# Designing a nanobody against a PqqD family chaperone

The target is a PqqD family peptide modification chaperone from a Pseudomonadota bacterium, or possibly one domain of it. The binder is a 124-residue nanobody, numbered sequentially rather than by an antibody scheme.

Target sequence: MEKMTVKISEDVFERLEEDNLKQAEEALAKGMFEVAENLGVLTLIKSGLMTQLNIMGYHIWNKIKESKTVPQLAEEISKDFEVPYETALEDVKVFLKDLIDSGFVIYE

Starting nanobody: QVQLVESGGSLVQPGGSLRLSCAASGRTFSIYAMGWFRQAPGKEREFVAAIRWRSGIINYADSAKGRFTLSRDNTKNTVYLQMNSLKPDDTAVYYCAATESRSLSIRTDDYDYWGQGTQVTVSS

Predicted complex (target, then binder):
Amino acid sequence: MEKMTVKISEDVFERLEEDNLKQAEEALAKGMFEVAENLGVLTLIKSGLMTQLNIMGYHIWNKIKESKTVPQLAEEISKDFEVPYETALEDVKVFLKDLIDSGFVIYE
Amino acid sequence: QVQLVESGGSLVQPGGSLRLSCAASGRTFSIYAMGWFRQAPGKEREFVAAIRWRSGIINYADSAKGRFTLSRDNTKNTVYLQMNSLKPDDTAVYYCAATESRSLSIRTDDYDYWGQGTQVTVSS
Repeated sequence: MEKMTVKISEDVFERLEEDNLKQAEEALAKGMFEVAENLGVLTLIKSGLMTQLNIMGYHIWNKIKESKTVPQLAEEISKDFEVPYETALEDVKVFLKDLIDSGFVIYE
Repeated sequence: QVQLVESGGSLVQPGGSLRLSCAASGRTFSIYAMGWFRQAPGKEREFVAAIRWRSGIINYADSAKGRFTLSRDNTKNTVYLQMNSLKPDDTAVYYCAATESRSLSIRTDDYDYWGQGTQVTVSS
């Protein structure tokens, strides 16, 4: 499992919610983390299911596009958000599990 | 050991907007997903939208696409369903639901806790 790479499923339509992204970025700059967390900034559509990610999920989603292993994703999240590696690893695993279960991400 | 209380159901005109709330209490840290189903007269209860509590990922049914927005307030263990551009076909009892199961779920059978329901009526 730790060696496995994840990738975005085929036929996923993405729509960036640019106004919400700008608002989320402004909220983060002001330390308003809950405001930022509650904005849907990326919409994903596949097989009749519409899914929205907040700004944290958007960052993880973009890193998935770079063909990374789960530990690599966790390392980058730990660095980017200044959290302990084990915390980042748990959060990445939960996030990936939810997207795999929804069909948006697959193991390679 | 989770209790769900809905509020906000009302009579509205076509094209109107309405915001539903659902507050969770009890052992809320065990909630895996929380969201909304609806049941129109004579129809089966159908999925509307749900949020995965830890990841914040939100899933919407096609019927909610572009008109309904699910959001949450983590400090209150509350989810909201903002409904815009309401149509008569949206008339239903709306039920808040939550699950402790890690299963992906748009199915009613996968939800462990249900509210009493709140009536939404869209009529001229």

The target's site includes a strand region around L49 to L53, a helix running through E90 to S102, and helical residues E34, E37 and N38. All structures here are computed, and each change's effect is inferred from those predictions rather than measured. Each design is compared with the parent, the best design so far.

## CDR2 along the target's strand and helix

Q: Is predicted binding diminished in the R52I+I58T design?

A: Yes, it is diminished. In the parent, binder R52 forms a salt bridge with target D98, and the backbone of I58 hydrogen-bonds to that of target Q52. Isoleucine cannot form the salt bridge, though threonine could keep the backbone bond. The design has no reliable pose, and neither change can be blamed alone.

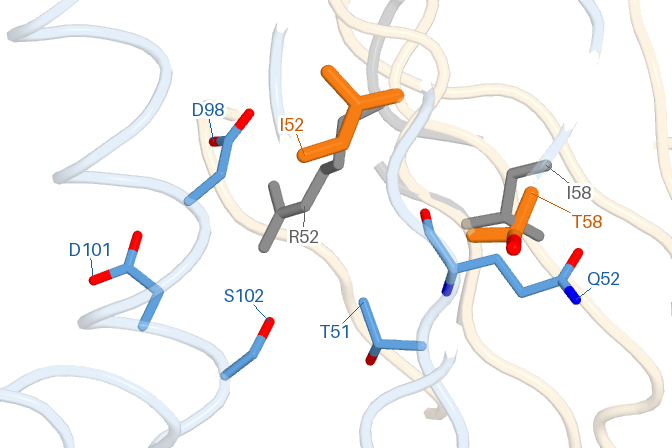
R52I+I58T laid onto the parent's pose near target Q52 and D98, with old side chains gray, new ones orange and target residues blue. Dashes in these pictures mark polar contacts in a single prediction; only those that persist from model to model count as bonds in the text.

Q: Tell me plainly, is I58P+L104F predicted to help or harm binding?

A: It harms, leaving the pose uncertain. Proline lacks a backbone NH and may disrupt binder residue 58's pairing with target Q52. However, CDR3's L104, which rests against target S102, changes too.

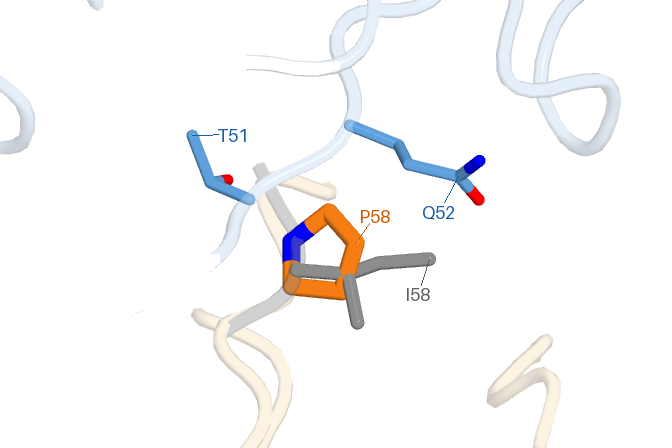
I58P beside target T51 and Q52.

Q: Does N59I make this a better binder in the prediction?

A: No, a worse one, with no dependable placement. Binder N59 lies against target L49 and hydrogen-bonds to T51. Isoleucine is similar in size but nonpolar, so the lost bond is a plausible cause.

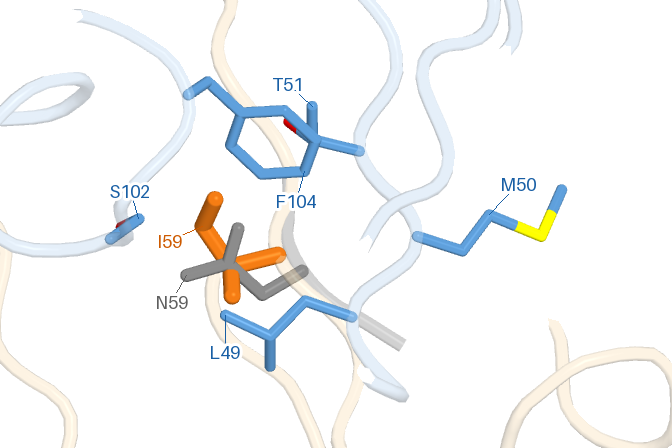
N59I near target L49, M50 and T51.

Q: Does modelled binding fall with I57G+N59P?

A: Yes, and the pose becomes unclear. Binder I57 sits in a hydrophobic patch of target L53, F95 and L99, which glycine cannot fill. Proline at 59 also removes the amide that bonds to target T51. Either loss could matter.

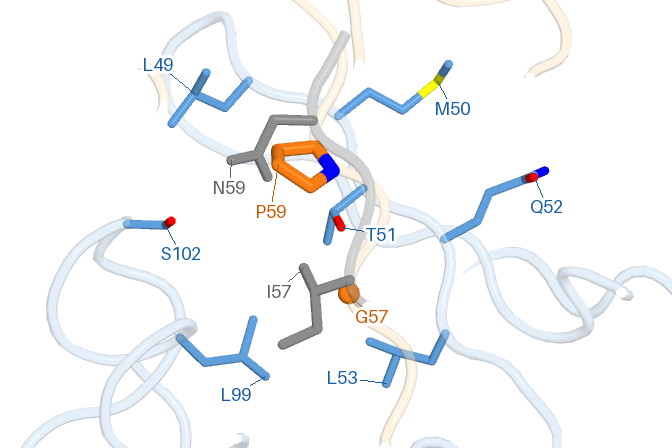
I57G+N59P near target L49, T51, L53 and L99.

Q: Is S55A expected to help or harm binding?

A: It harms. Binder S55 hydrogen-bonds to target D98, and alanine differs only in lacking the hydroxyl. The design no longer docks convincingly, which suggests that this small polar contact matters.

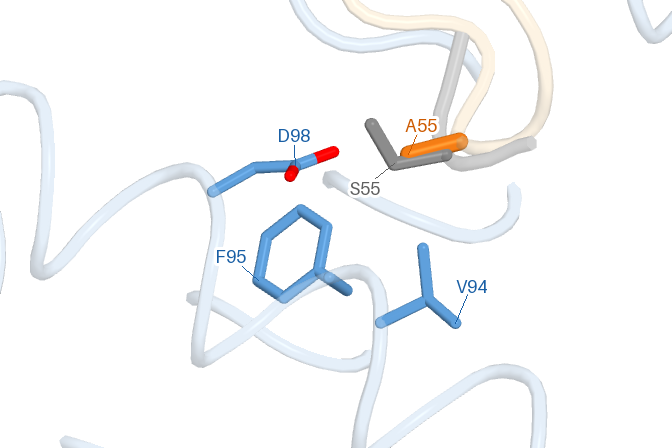
S55A near target V94, F95 and D98.

Q: Does R52H+S55N give a better predicted binder?

A: No, a worse one, without a settled pose. Both original binder residues engage target D98. Histidine is shorter than arginine and mostly uncharged, while asparagine is bulkier than serine, so staying polar may not preserve the geometry.

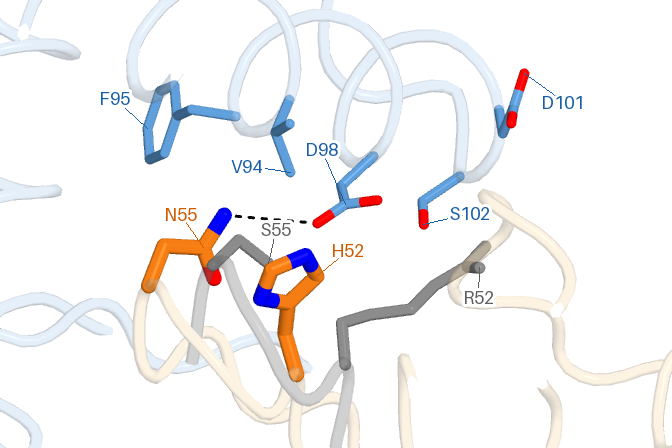
R52H+S55N near target F95, D98 and S102.

Q: Is computed binding diminished by R54Y+I57V?

A: Yes, and no trustworthy pose emerges. Binder R54 forms salt bridges with target E90 and D91 and leans on V94. Tyrosine gives up that charge, while valine at 57 offers less to the hydrophobic patch. Their effects cannot be separated.

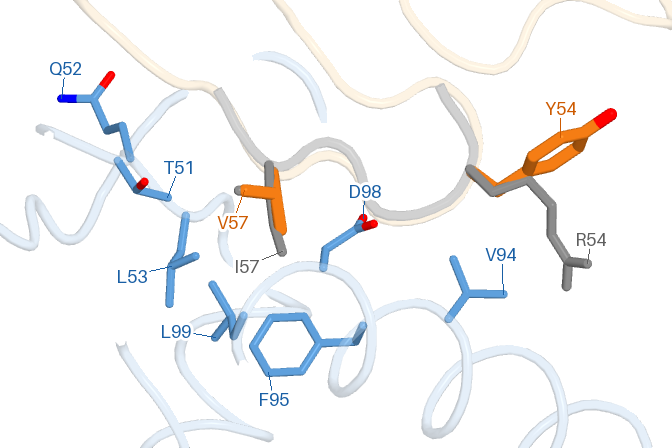
R54Y+I57V near target L53, V94, F95 and L99.

## CDR2 around target V94 and D98

Q: Plainly, does R52A help or harm predicted binding?

A: It helps greatly, and this design becomes the parent. Binder R52 has close packing and a salt bridge with target D98, whereas alanine only grazes it. The contacts do not explain the gain, but the salt bridge appears dispensable.

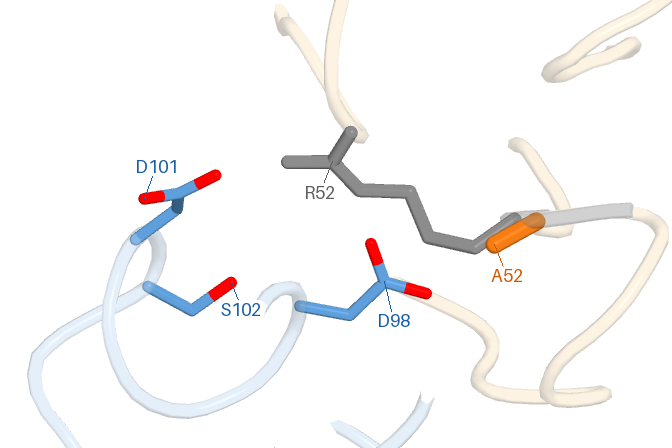
R52A near target D98, D101 and S102.

Q: Is A52V+R54S predicted to make a better binder?

A: No, a far worse one. Valine at 52 makes fuller contact with target D98. Serine at 54, though, loses arginine's salt bridge to target D91 and its contact with E90, and only brushes V94. Binder N59 also loses its packing against target L49. Losing R54 is a plausible cause, but valine may contribute.

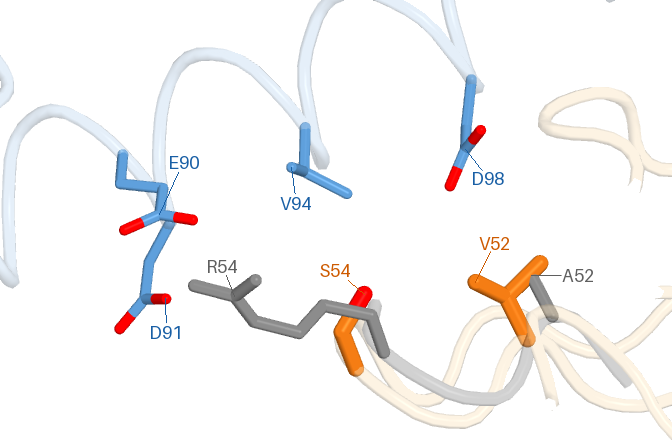
A52V+R54S near target E90, D91, V94 and D98.

Q: Is predicted binding diminished with S55F?

A: Yes, severely, and the binder has no clear placement. In the parent, S55 nestles against target F95 while bonding to D98. Phenylalanine loses the hydroxyl and probably crowds the space. Together with S55A, this suggests a need for both small size and a hydrogen bond donor.

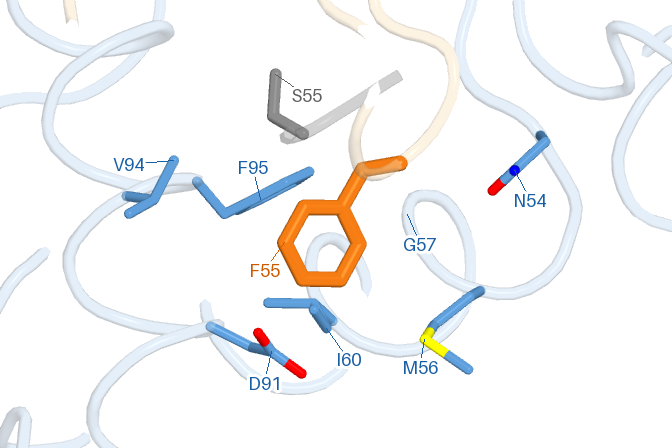
S55F near target N54, V94 and F95.

## CDR3 and the neighbouring CDR2 contacts

Q: Does S103G+S105L help or harm modelled binding?

A: It helps, and both changes carry forward. Binder S103 skims target K97 and D101, while glycine skims only D101. Neither residue at 105 holds a steady target contact. Elsewhere, binder R102 gains packing against target K97 and a salt bridge with D101, and binder S71 meets target N38. The loop may settle differently, though neither change earns the credit alone.

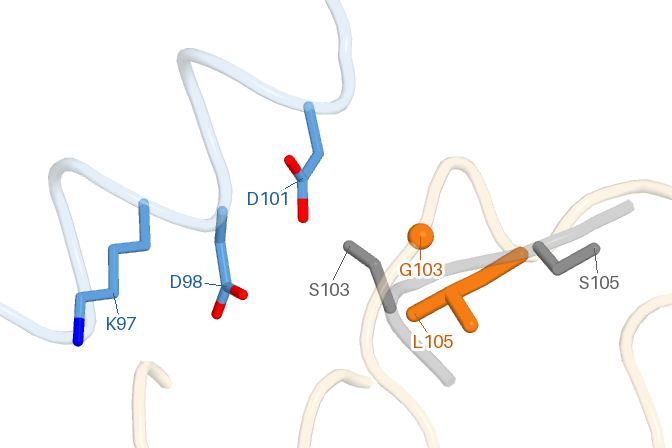
S103G+S105L near target K97, D98 and D101.

Q: Does A52R make this a better binder, as computed?

A: No, it is about the same, so the parent keeps alanine. Arginine restores packing against target D98 and adds a hydrogen bond to target S102. Given the earlier gain from removing it, its effect seems to depend on the surrounding sequence.

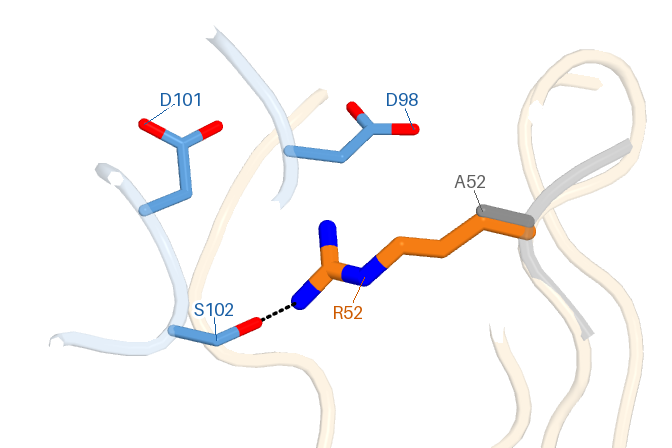
A52R near target D98, D101 and S102.

Q: Is expected binding diminished in R54F+G56L?

A: Yes, sharply, with no credible pose. Phenylalanine cannot replace binder R54's salt bridge to target D91. Binder G56 lightly touches target Q52 and N54, and leucine there could crowd the interface or strain the loop.

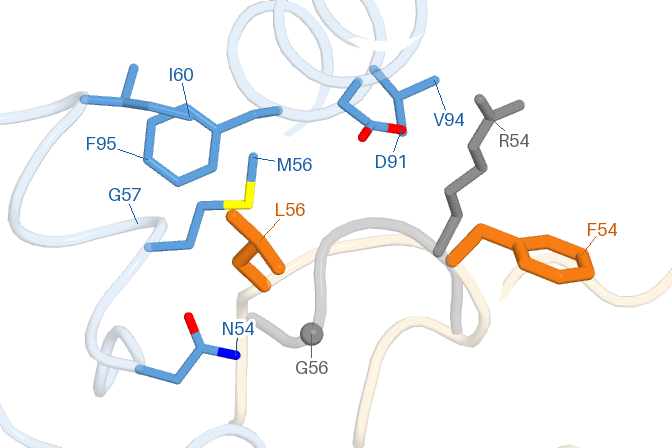
R54F+G56L near target N54, D91, V94 and F95.

Q: Tell me plainly whether R107S helps or harms predicted binding.

A: Neither, really, and the parent stands. Neither arginine nor serine at this CDR3 position keeps a steady contact with the target, which fits the lack of effect.

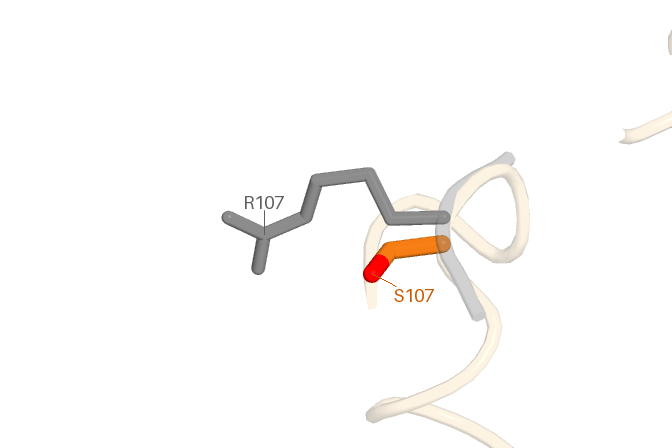
R107S, with no target residue close enough to be drawn.

Q: Does I58K+L104Y improve the binder in the model?

A: No, it is much the same, and is not kept. Lysine preserves the backbone bond with target Q52 and adds a hydrogen bond to the backbone of target N38. Tyrosine extends leucine's contact with target S102 to L49 and D101, and binder N74 gains a backbone hydrogen bond with target E34. More contacts need not mean stronger predicted binding.

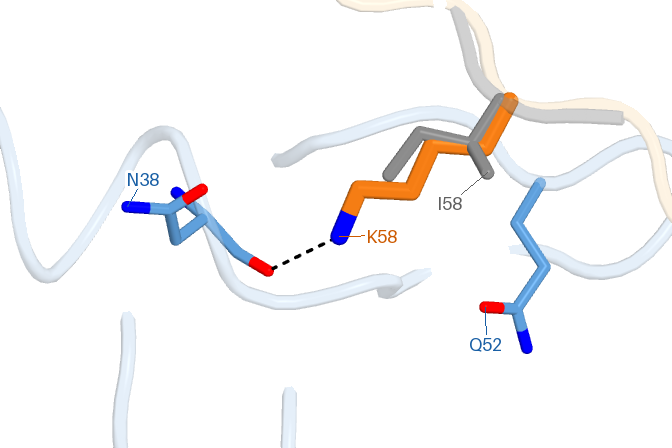
I58K beside target N38 and Q52.

Q: Does predicted binding diminish with R54Y+G103F?

A: Yes, greatly, and the pose is unresolved. Binder R54 again loses the charge that pairs with target D91. A bulky ring also replaces G103, which just reaches target D101, and could restrict CDR3. Either change could be responsible.

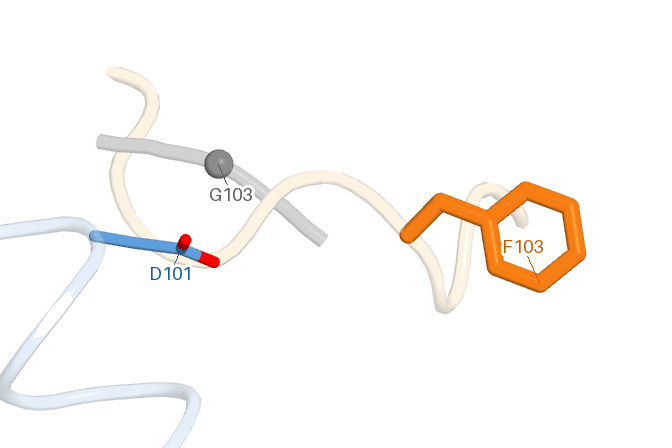
G103F laid onto the parent's pose beside target D101.

Q: Is A52R+R102S predicted to help or harm binding?

A: It helps, and both changes are kept. Binder R52 packs and forms a salt bridge with target D98, and hydrogen-bonds to target S102. The parent's R102 pairs with target D101 but puts a positive charge beside target K97. Serine gives up that pairing and hydrogen-bonds to K97 while still resting against it. Binder N74 also gains a backbone bond with target E34. Since A52R alone makes little difference to this parent, the gain probably comes from R102S, alone or with R52, perhaps by relieving repulsion.

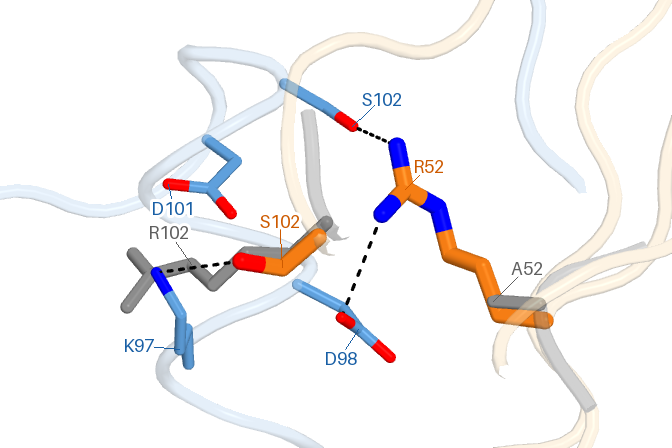
A52R+R102S near target K97, D98, D101 and S102.

## The interface as a whole

The best design is R102S+S103G+S105L relative to the start, with position 52 back to arginine. It has a confidently modelled interface and far better predicted binding than the starting nanobody.

Final nanobody: QVQLVESGGSLVQPGGSLRLSCAASGRTFSIYAMGWFRQAPGKEREFVAAIRWRSGIINYADSAKGRFTLSRDNTKNTVYLQMNSLKPDDTAVYYCAATESSGLLIRTDDYDYWGQGTQVTVSS

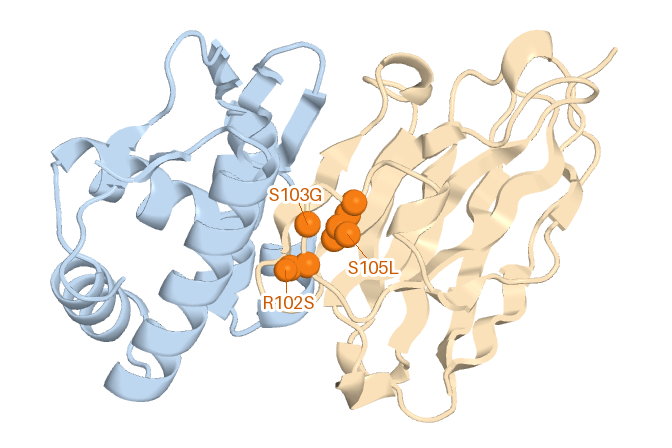
The whole final complex, with the target pale blue, the binder pale orange and side chains that differ from the start as orange spheres.

Along the target's helix, the predictions favor a positive side chain at binder position 54, facing target D91, and a small hydroxyl at 55, bonding to target D98 alongside binder Y32. They also favor keeping hydrophobic I57 against target L53, F95 and L99. The evidence for R54 and I57 comes only from paired changes. Position 52 accepts alanine or arginine, depending on context.

Along the target's strand, the favored arrangement has binder I58 and Y60 pairing backbone to backbone with target Q52 and M50, and polar N59 bonding to target T51. Framework residues R72 and N74 engage target E37, though neither is varied here.

In CDR3, the predictions favor a small, uncharged polar residue at 102 beside target K97, and glycine at 103, whose backbone bonds to target D101, in combination with L105. They argue against losing the charge at 54, removing the hydroxyl or adding bulk at 55, placing proline in the strand-pairing segment, or making 59 nonpolar.